# Side-chain variants of a minibinder against an Agrobacterium toxin

Target, the toxin component of an Agrobacterium toxin-antitoxin system (possibly a single domain of it): MTWKIEYHSDFRTKVADIDPSLRHRIRSFLHEQVAALDDPRKIGANLGNYWRYWESGLRFICDIQDQKRSILVIEIGHLPKKSIAEP

Starting binder, 81 residues: NGLTPAQEERLLVKLLIRLDDLMTDARMDHDAGKLSRAGLAQRSKEAAAEVRQIGKKLGFTERALRSLDNVAEIFKKLIMQ

Predicted structure:
């Protein structure tokens, strides 16, 4: 049984800035890889009540809701471009 | 006090994101050879202290401050491996 991926409305404007091919990779990662795991925490980093994933230079903060068997994406952020090039 | 539980949770998420940014920046500097392992440990301590102080100024409950501390410890271990 797969997990349901849900998206918090607050991050939708950030997603609108992402080009379509990158959005496809992100949706594939969440809906095909993370959601398909028996334990989606296995490939994530624990942030207390939340879980963090990295994919394609983006960071996802998720609330894993066991009772609903859903993963709510509450934030999508970019890794700092300037940190990669120089501090 | 000045924070509802919903307001506190929203602000907690923002501070967790800032903590993650600070820790990630420190790890990237270390991986690039710009920051020693000891420097990475120091930057992680400073990041934890910063977000805790912001939480205190915002009026976080002890439960929320402990959540920040717990995540900071988990992240320190993660970036030091």
């Amino acid at each position: 049984m797969t997990w349901k991926i849900e998206y918090h409305s607050d991050f939708r404007t950030k997603v609108a800035d992402i080009d379509p091919s990158l959005r496809h990779r992100i949706r594939s990662f969440l809906h095909e890889q993370v959601a398909a795991l028996d334990d989606p925490r296995k490939i994530g980093a624990n942030l207390g009540n939340y879980w963090r994933y990295w994919e394609s230079g983006l960071r996802f903060i998720c609330d894993i809701q066991d009772q609903k068997r859903s993963i709510l994406v509450i934030e999508i952020g970019h890794l700092p471009k300037k940190s990669i090039a120089e501090p | 006090n000045g924070l509802t539980p919903a307001q506190e949770e929203r602000l907690l998420v923002k501070l967790l994101i800032r903590l993650d940014d600070l820790m990630t920046d420190a790890r990237m500097d270390h991986d690039a050879g710009k920051l020693s392992r000891a420097g990475l440990a120091q930057r992680s301590k400073e990041a934890a202290a910063e977000v805790r102080q912001i939480g205190k100024k915002l009026g976080f409950t002890e439960r929320a401050l402990r959540s920040l501390d717990n995540v900071a410890e988990i992240f320190k271990k993660l970036i030091m491996q």

The site lay mostly on the target's strands, where Leu47, Tyr50, Trp54 and Ile74 offered nonpolar surface alongside the charged Arg52, Arg59 and Glu75, with Pro80 in a nearby loop. The binder faced it with helices 1 and 3.

All structures and outcomes described here were computed from models of the interface, and none was measured. Each round was compared with the current lead, the best design up to that point.

## Round 1: Ile17 to Thr and Asp25 to Thr

On binder helix 1, Ile17 rested against the target's Glu75 and Asp25 grazed its Pro80. Replacing both with threonine left predicted affinity essentially unchanged. Thr17 now met target Arg59, Thr25 met target Ser83, and binder Met28 reached target Lys82, apparently an even exchange of contacts. The starting design remained the current lead.

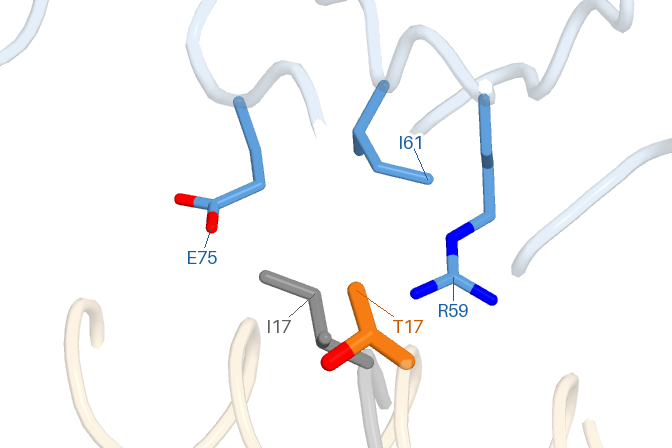
Ile17 to Thr, with the old side chain gray, the new one orange, and target Arg59, Ile61 and Glu75 blue. Each close-up shows one of several predicted models, with close polar atoms joined by dashes; some don't hold up in repeat predictions, and the text doesn't count them.

## Round 2: Asp20 to Asn and Leu78 to Phe

Asp20, on helix 1, formed salt bridges with target Arg52 and Arg59, while Leu78, on helix 3, brushed target Ala45 and Arg52. The pair of edits brought a predicted loss and was dropped. The variant could not be placed reliably. Neutralizing an acid beside arginines was a plausible cause, although the phenylalanine may have contributed.

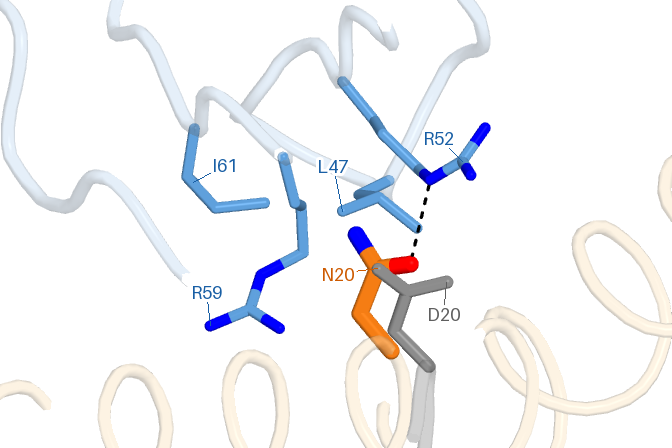
Asp20 to Asn, with target Leu47, Arg52, Arg59 and Ile61.

## Round 3: Glu9 to Lys and Ile17 to Leu

On helix 1, Glu9 hydrogen-bonded to target Tyr50, and Ile17 contacted target Glu75. Predicted affinity decreased, so neither edit was kept. No dependable binding arrangement emerged. Lysine cannot accept a hydrogen bond as glutamate does, but its effect could not be separated from the leucine's.

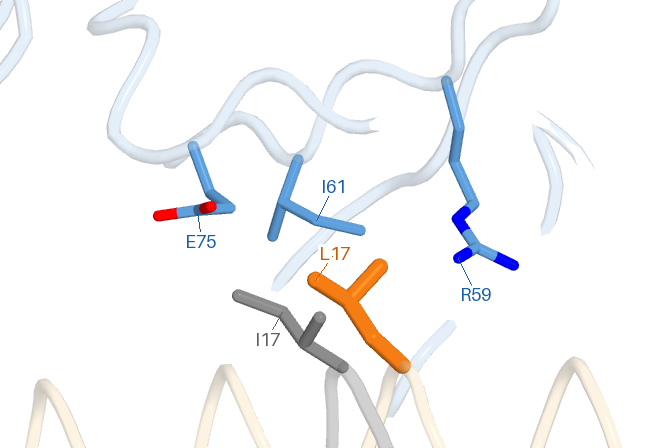
Ile17 to Leu, with target Arg59, Ile61 and Glu75.

## Round 4: Ile17 to Ala and Leu78 to Gln

Ile17 lay against target Glu75, and Leu78 only skimmed target Ala45 and Arg52. Together the edits gave a predicted gain, and both entered the current lead. Ala17 kept the Glu75 contact and added a backbone hydrogen bond to target Arg59, while binder Val13 reached target Ile61. Gln78 lightly touched target Asn46 and Arg52. The small alanine may have let helix 1 settle closer, though neither edit was tested alone.

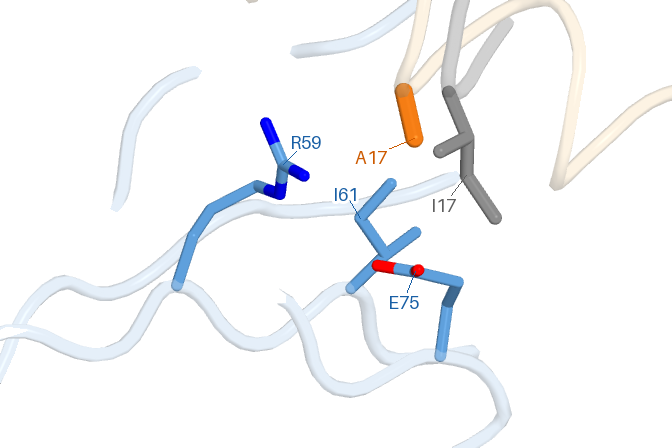
Ile17 to Ala, with target Arg59, Ile61 and Glu75.

## Round 5: Asp25 to Val

Asp25 made only glancing contact with the target's Pro80. Valine produced a predicted loss and was set aside. The model gave no trustworthy placement, so contacts could not explain the result.

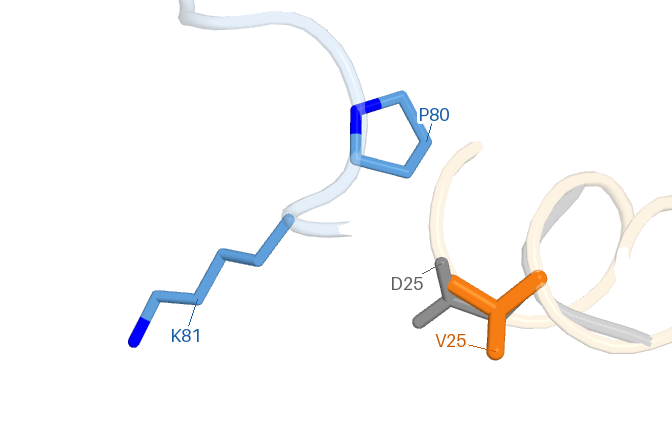
Asp25 to Val, laid onto the earlier design's pose, with target Pro80 and Lys81.

## Round 6: Ser67 to Arg

Ser67, on helix 3, had no consistent contact with the target. With arginine there, predicted affinity increased, and the edit was carried forward. The longer side chain just reached target Asn49 and Tyr50, contacts too slight to account clearly for the gain.

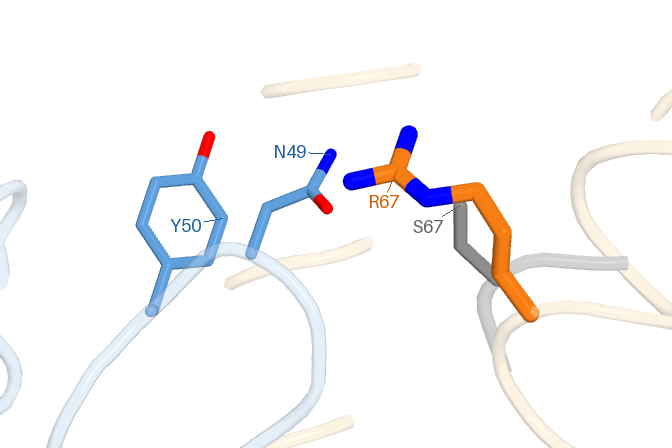
Ser67 to Arg, with target Asn49 and Tyr50.

## Round 7: Val13 to Ile and Ile74 to Val

Val13, on helix 1, nestled among the target's Tyr50, Ile74 and Glu75. The binder's own Ile74, on helix 3, grazed target Asn46. The outcome was a predicted loss, and the current lead stood.

Ile13 kept the same partners, but Val74 made no lasting contact. Binder Arg10 also lost its salt bridge to target Asp10 and its hydrogen bond to the backbone of target Ile74. Extra bulk at position 13 may have displaced that end of helix 1, although either edit could have been responsible.

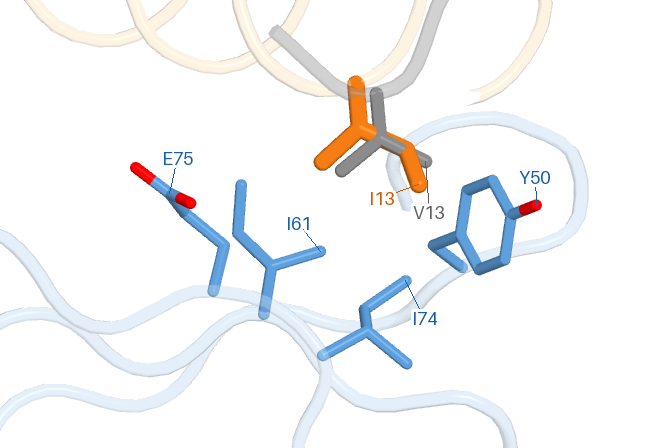
Val13 to Ile, with target Tyr50, Ile61, Ile74 and Glu75.

## Round 8: Asp25 to Val

In the current lead, which now carried Arg67, Asp25 sat against target Pro80. Predicted affinity increased with valine, and the edit was retained. Val25 met the same proline, whose nonpolar ring could suit a hydrocarbon neighbor. Yet the identical edit had given a predicted loss in round 5, so that chemistry alone was insufficient. Its effect seemed to depend on the rest of the binder, perhaps on how it sat with Arg67 present.

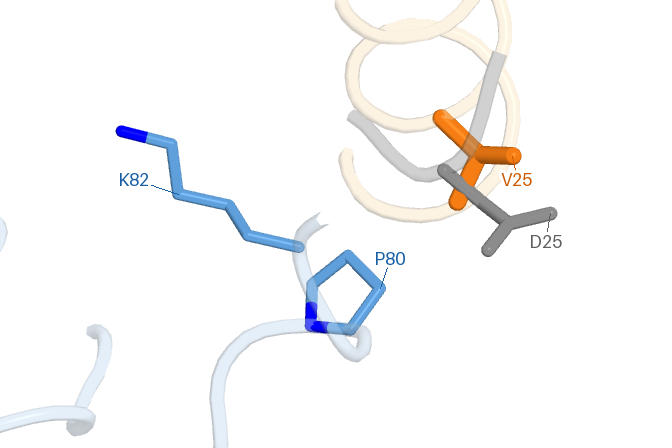
Asp25 to Val, with target Pro80 and Lys82.

## Round 9: Asp20 to Tyr

Asp20 lay against target Arg52 and paired its charge with both Arg52 and Arg59. Tyrosine caused a large predicted loss and was rejected. It hydrogen-bonded to Arg52 and contacted target Arg59 and Leu79, but the salt bridges were gone. Binder Ala17 also lost its backbone bond to Arg59, and binder Thr24 and Met28 parted from target Pro80 and Lys82. Lost charge and added bulk probably both mattered.

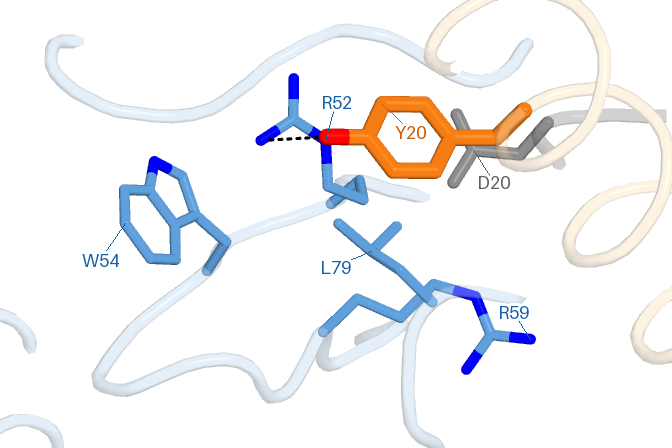
Asp20 to Tyr, with target Arg52, Trp54, Arg59 and Leu79.

## Round 10: Val71 to Gln

Val71, on helix 3, made a hydrophobic contact with target Leu47. Predicted affinity decreased sharply, and valine stayed. No reliable complex was obtained, but a polar amide would be expected to fit poorly against leucine, which offers its side chain no hydrogen bonds in exchange for lost water.

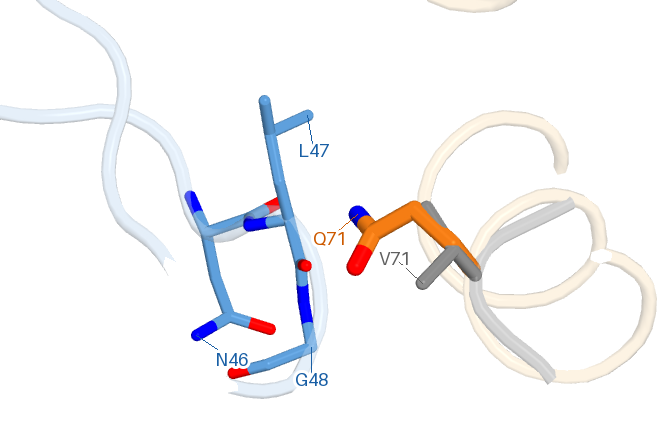
Val71 to Gln, laid onto the earlier design's pose, with target Asn46, Leu47 and Gly48.

## Round 11: Phe75 to Ile

One turn along helix 3, Phe75 also leaned on target Leu47. A predicted gain followed, and Ile75 joined the current lead. It preserved the Leu47 contact, while binder Met28 picked up target Lys81. Binder Asp20 lost its salt bridge to target Arg59, and Thr24 its contact with target Pro80. The compact aliphatic side chain may have fitted Leu47 better than the ring, though these mixed changes did not settle the cause.

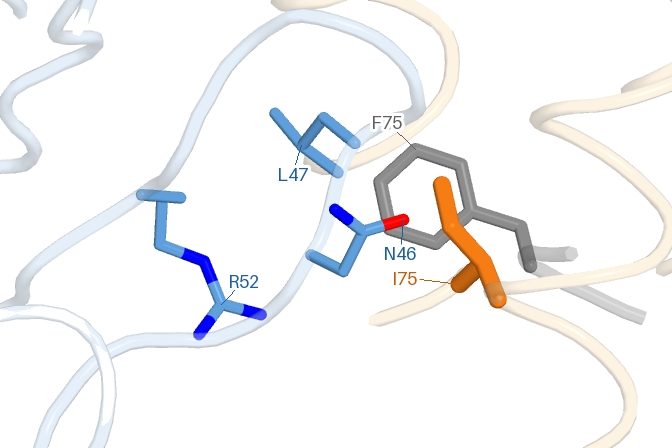
Phe75 to Ile, with target Asn46, Leu47 and Arg52.

## Round 12: Ala17 to Tyr

Ala17 engaged target Arg59 through a backbone hydrogen bond. Tyrosine decreased predicted affinity and was not kept. It hydrogen-bonded to Arg59 and spread over target Ile61, Glu75 and Gly77, and binder Asp20 even regained its Arg59 salt bridge. These richer contacts did not explain the loss; one possibility was that the ring crowded a closely fitted spot.

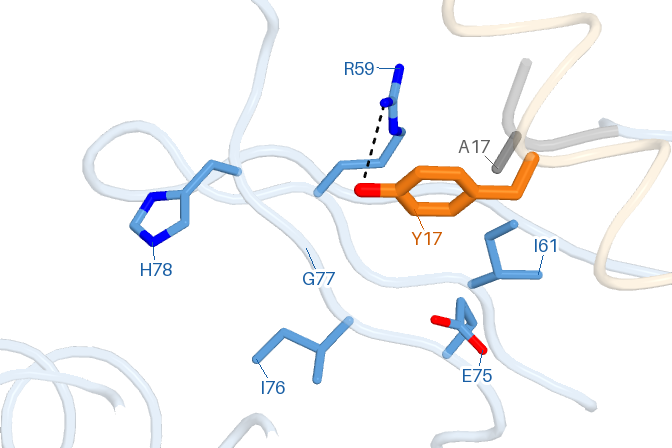
Ala17 to Tyr, with target Arg59, Ile61, Glu75 and Gly77.

## Round 13: Leu16 to Val

Leu16, on helix 1, lay against target Tyr50. Shortening it made little difference to predicted affinity, and leucine was retained. Val16 contacted target Leu47 instead. Binder Thr24 regained target Pro80, while Val13 and Met28 lost target Glu75 and Lys81, respectively. One nonpolar partner seemed to substitute for another.

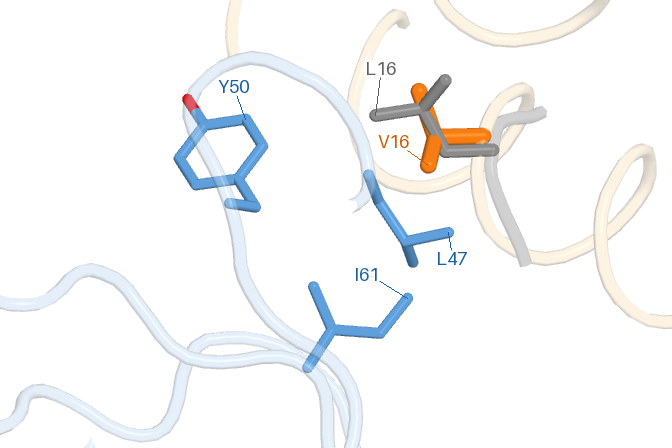
Leu16 to Val, with target Leu47, Tyr50 and Ile61.

## Round 14: Val25 to Ser

Val25 rested on target Pro80. Serine brought neither a predicted gain nor a loss, leaving the current lead in place. It held the proline contact, while binder Thr24 also reached Pro80 and Asp20 settled against target Arg52. Position 25 therefore did not appear to need a hydrophobic side chain, and round 8 may have owed more to removing aspartate.

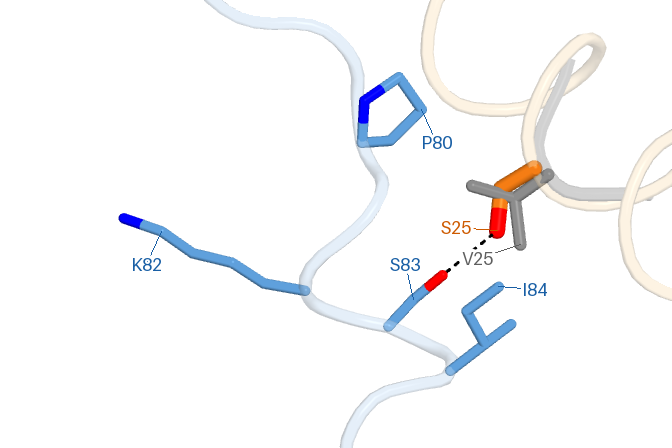
Val25 to Ser, with target Pro80, Lys82, Ser83 and Ile84.

## Round 15: Val71 to Leu

Val71 contacted target Leu47. Predicted affinity held about steady with leucine, which was not adopted. Leu71 kept that contact, binder Leu16 shifted from target Tyr50 to Leu47 and Ile61, and binder Ala17 met target Glu75. Taken with round 10, this suggested that nonpolar character mattered more here than exact size.

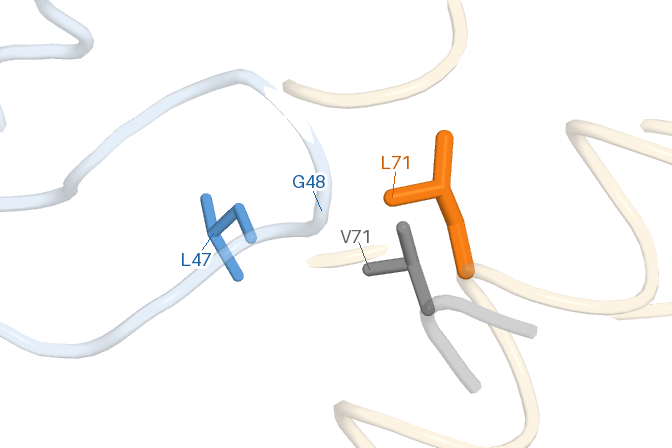
Val71 to Leu, with target Leu47 and Gly48.

## Round 16: Leu22 to Lys

Leu22, on helix 1, had no persistent partner on the target. The variant was about level in predicted affinity, so the current lead stayed. Lys22 likewise found no partner, which probably explained the tolerance. Binder Lys14 lost its salt bridge to target Glu75 at no evident cost.

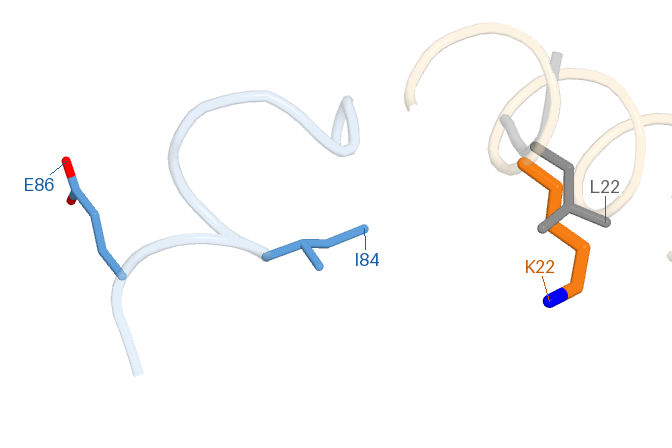
Leu22 to Lys, with target Ile84 and Glu86.

## Round 17: Met28 to Glu

Met28, on helix 1, lay against target Lys81. No appreciable change in predicted affinity resulted, and methionine remained. Glu28 only brushed target Pro80 and Lys82 and formed no salt bridge, suggesting that this edge of the interface contributed little.

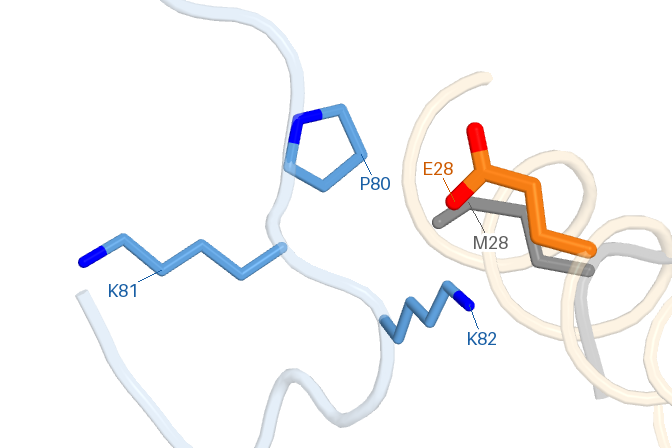
Met28 to Glu, with target Pro80, Lys81 and Lys82.

## The combined edits: Ala17, Val25, Arg67, Ile75 and Gln78

The best design overall came from round 11. It showed a large predicted gain over the start and a confidently modelled interface.

Final binder: NGLTPAQEERLLVKLLARLDDLMTVARMDHDAGKLSRAGLAQRSKEAAAEVRQIGKKLGFTERALRRLDNVAEIIKKQIMQ

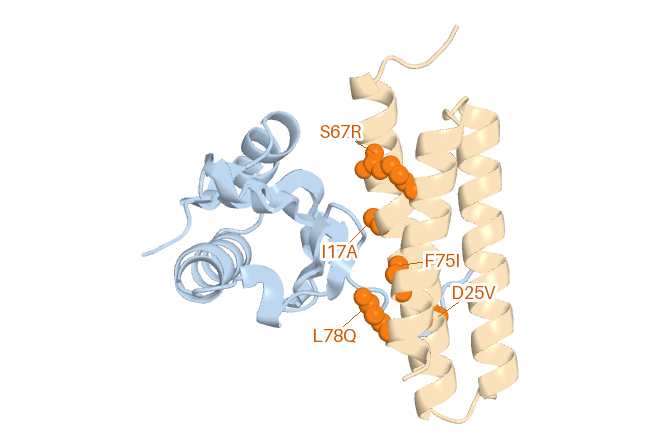
The final complex, with the target pale blue, the binder pale orange, and side chains that differ from the start as orange spheres.

## What the predictions favored

On binder helix 1, the predictions favored acids facing the target's arginines. In the final model, Asp20 paired with target Arg52 and Asp21 with target Arg59, and both variants lacking Asp20 lost predicted affinity. Nearby, a small residue seemed to suit position 17, with alanine's backbone bonding to Arg59. Binder Glu9, Val13 and Leu16 gathered around target Tyr50, while Arg10 paired with target Asp10 and Thr24 lay on target Trp54.

On helix 3, the predictions favored aliphatic side chains against target Leu47: valine or leucine at 71 and isoleucine at 75. Arginine was preferred to serine at 67 despite its sparse contacts. Gln78 bonded to the backbone of target Asn46, though its own contribution was never isolated.

Binder positions 16, 22 and 28 tolerated the substitutions tried, and position 25 accepted valine or serine in the later designs. The clearest things to avoid were a bulky aromatic at 17 or 20, loss of the acid at 20, and a polar side chain at 71.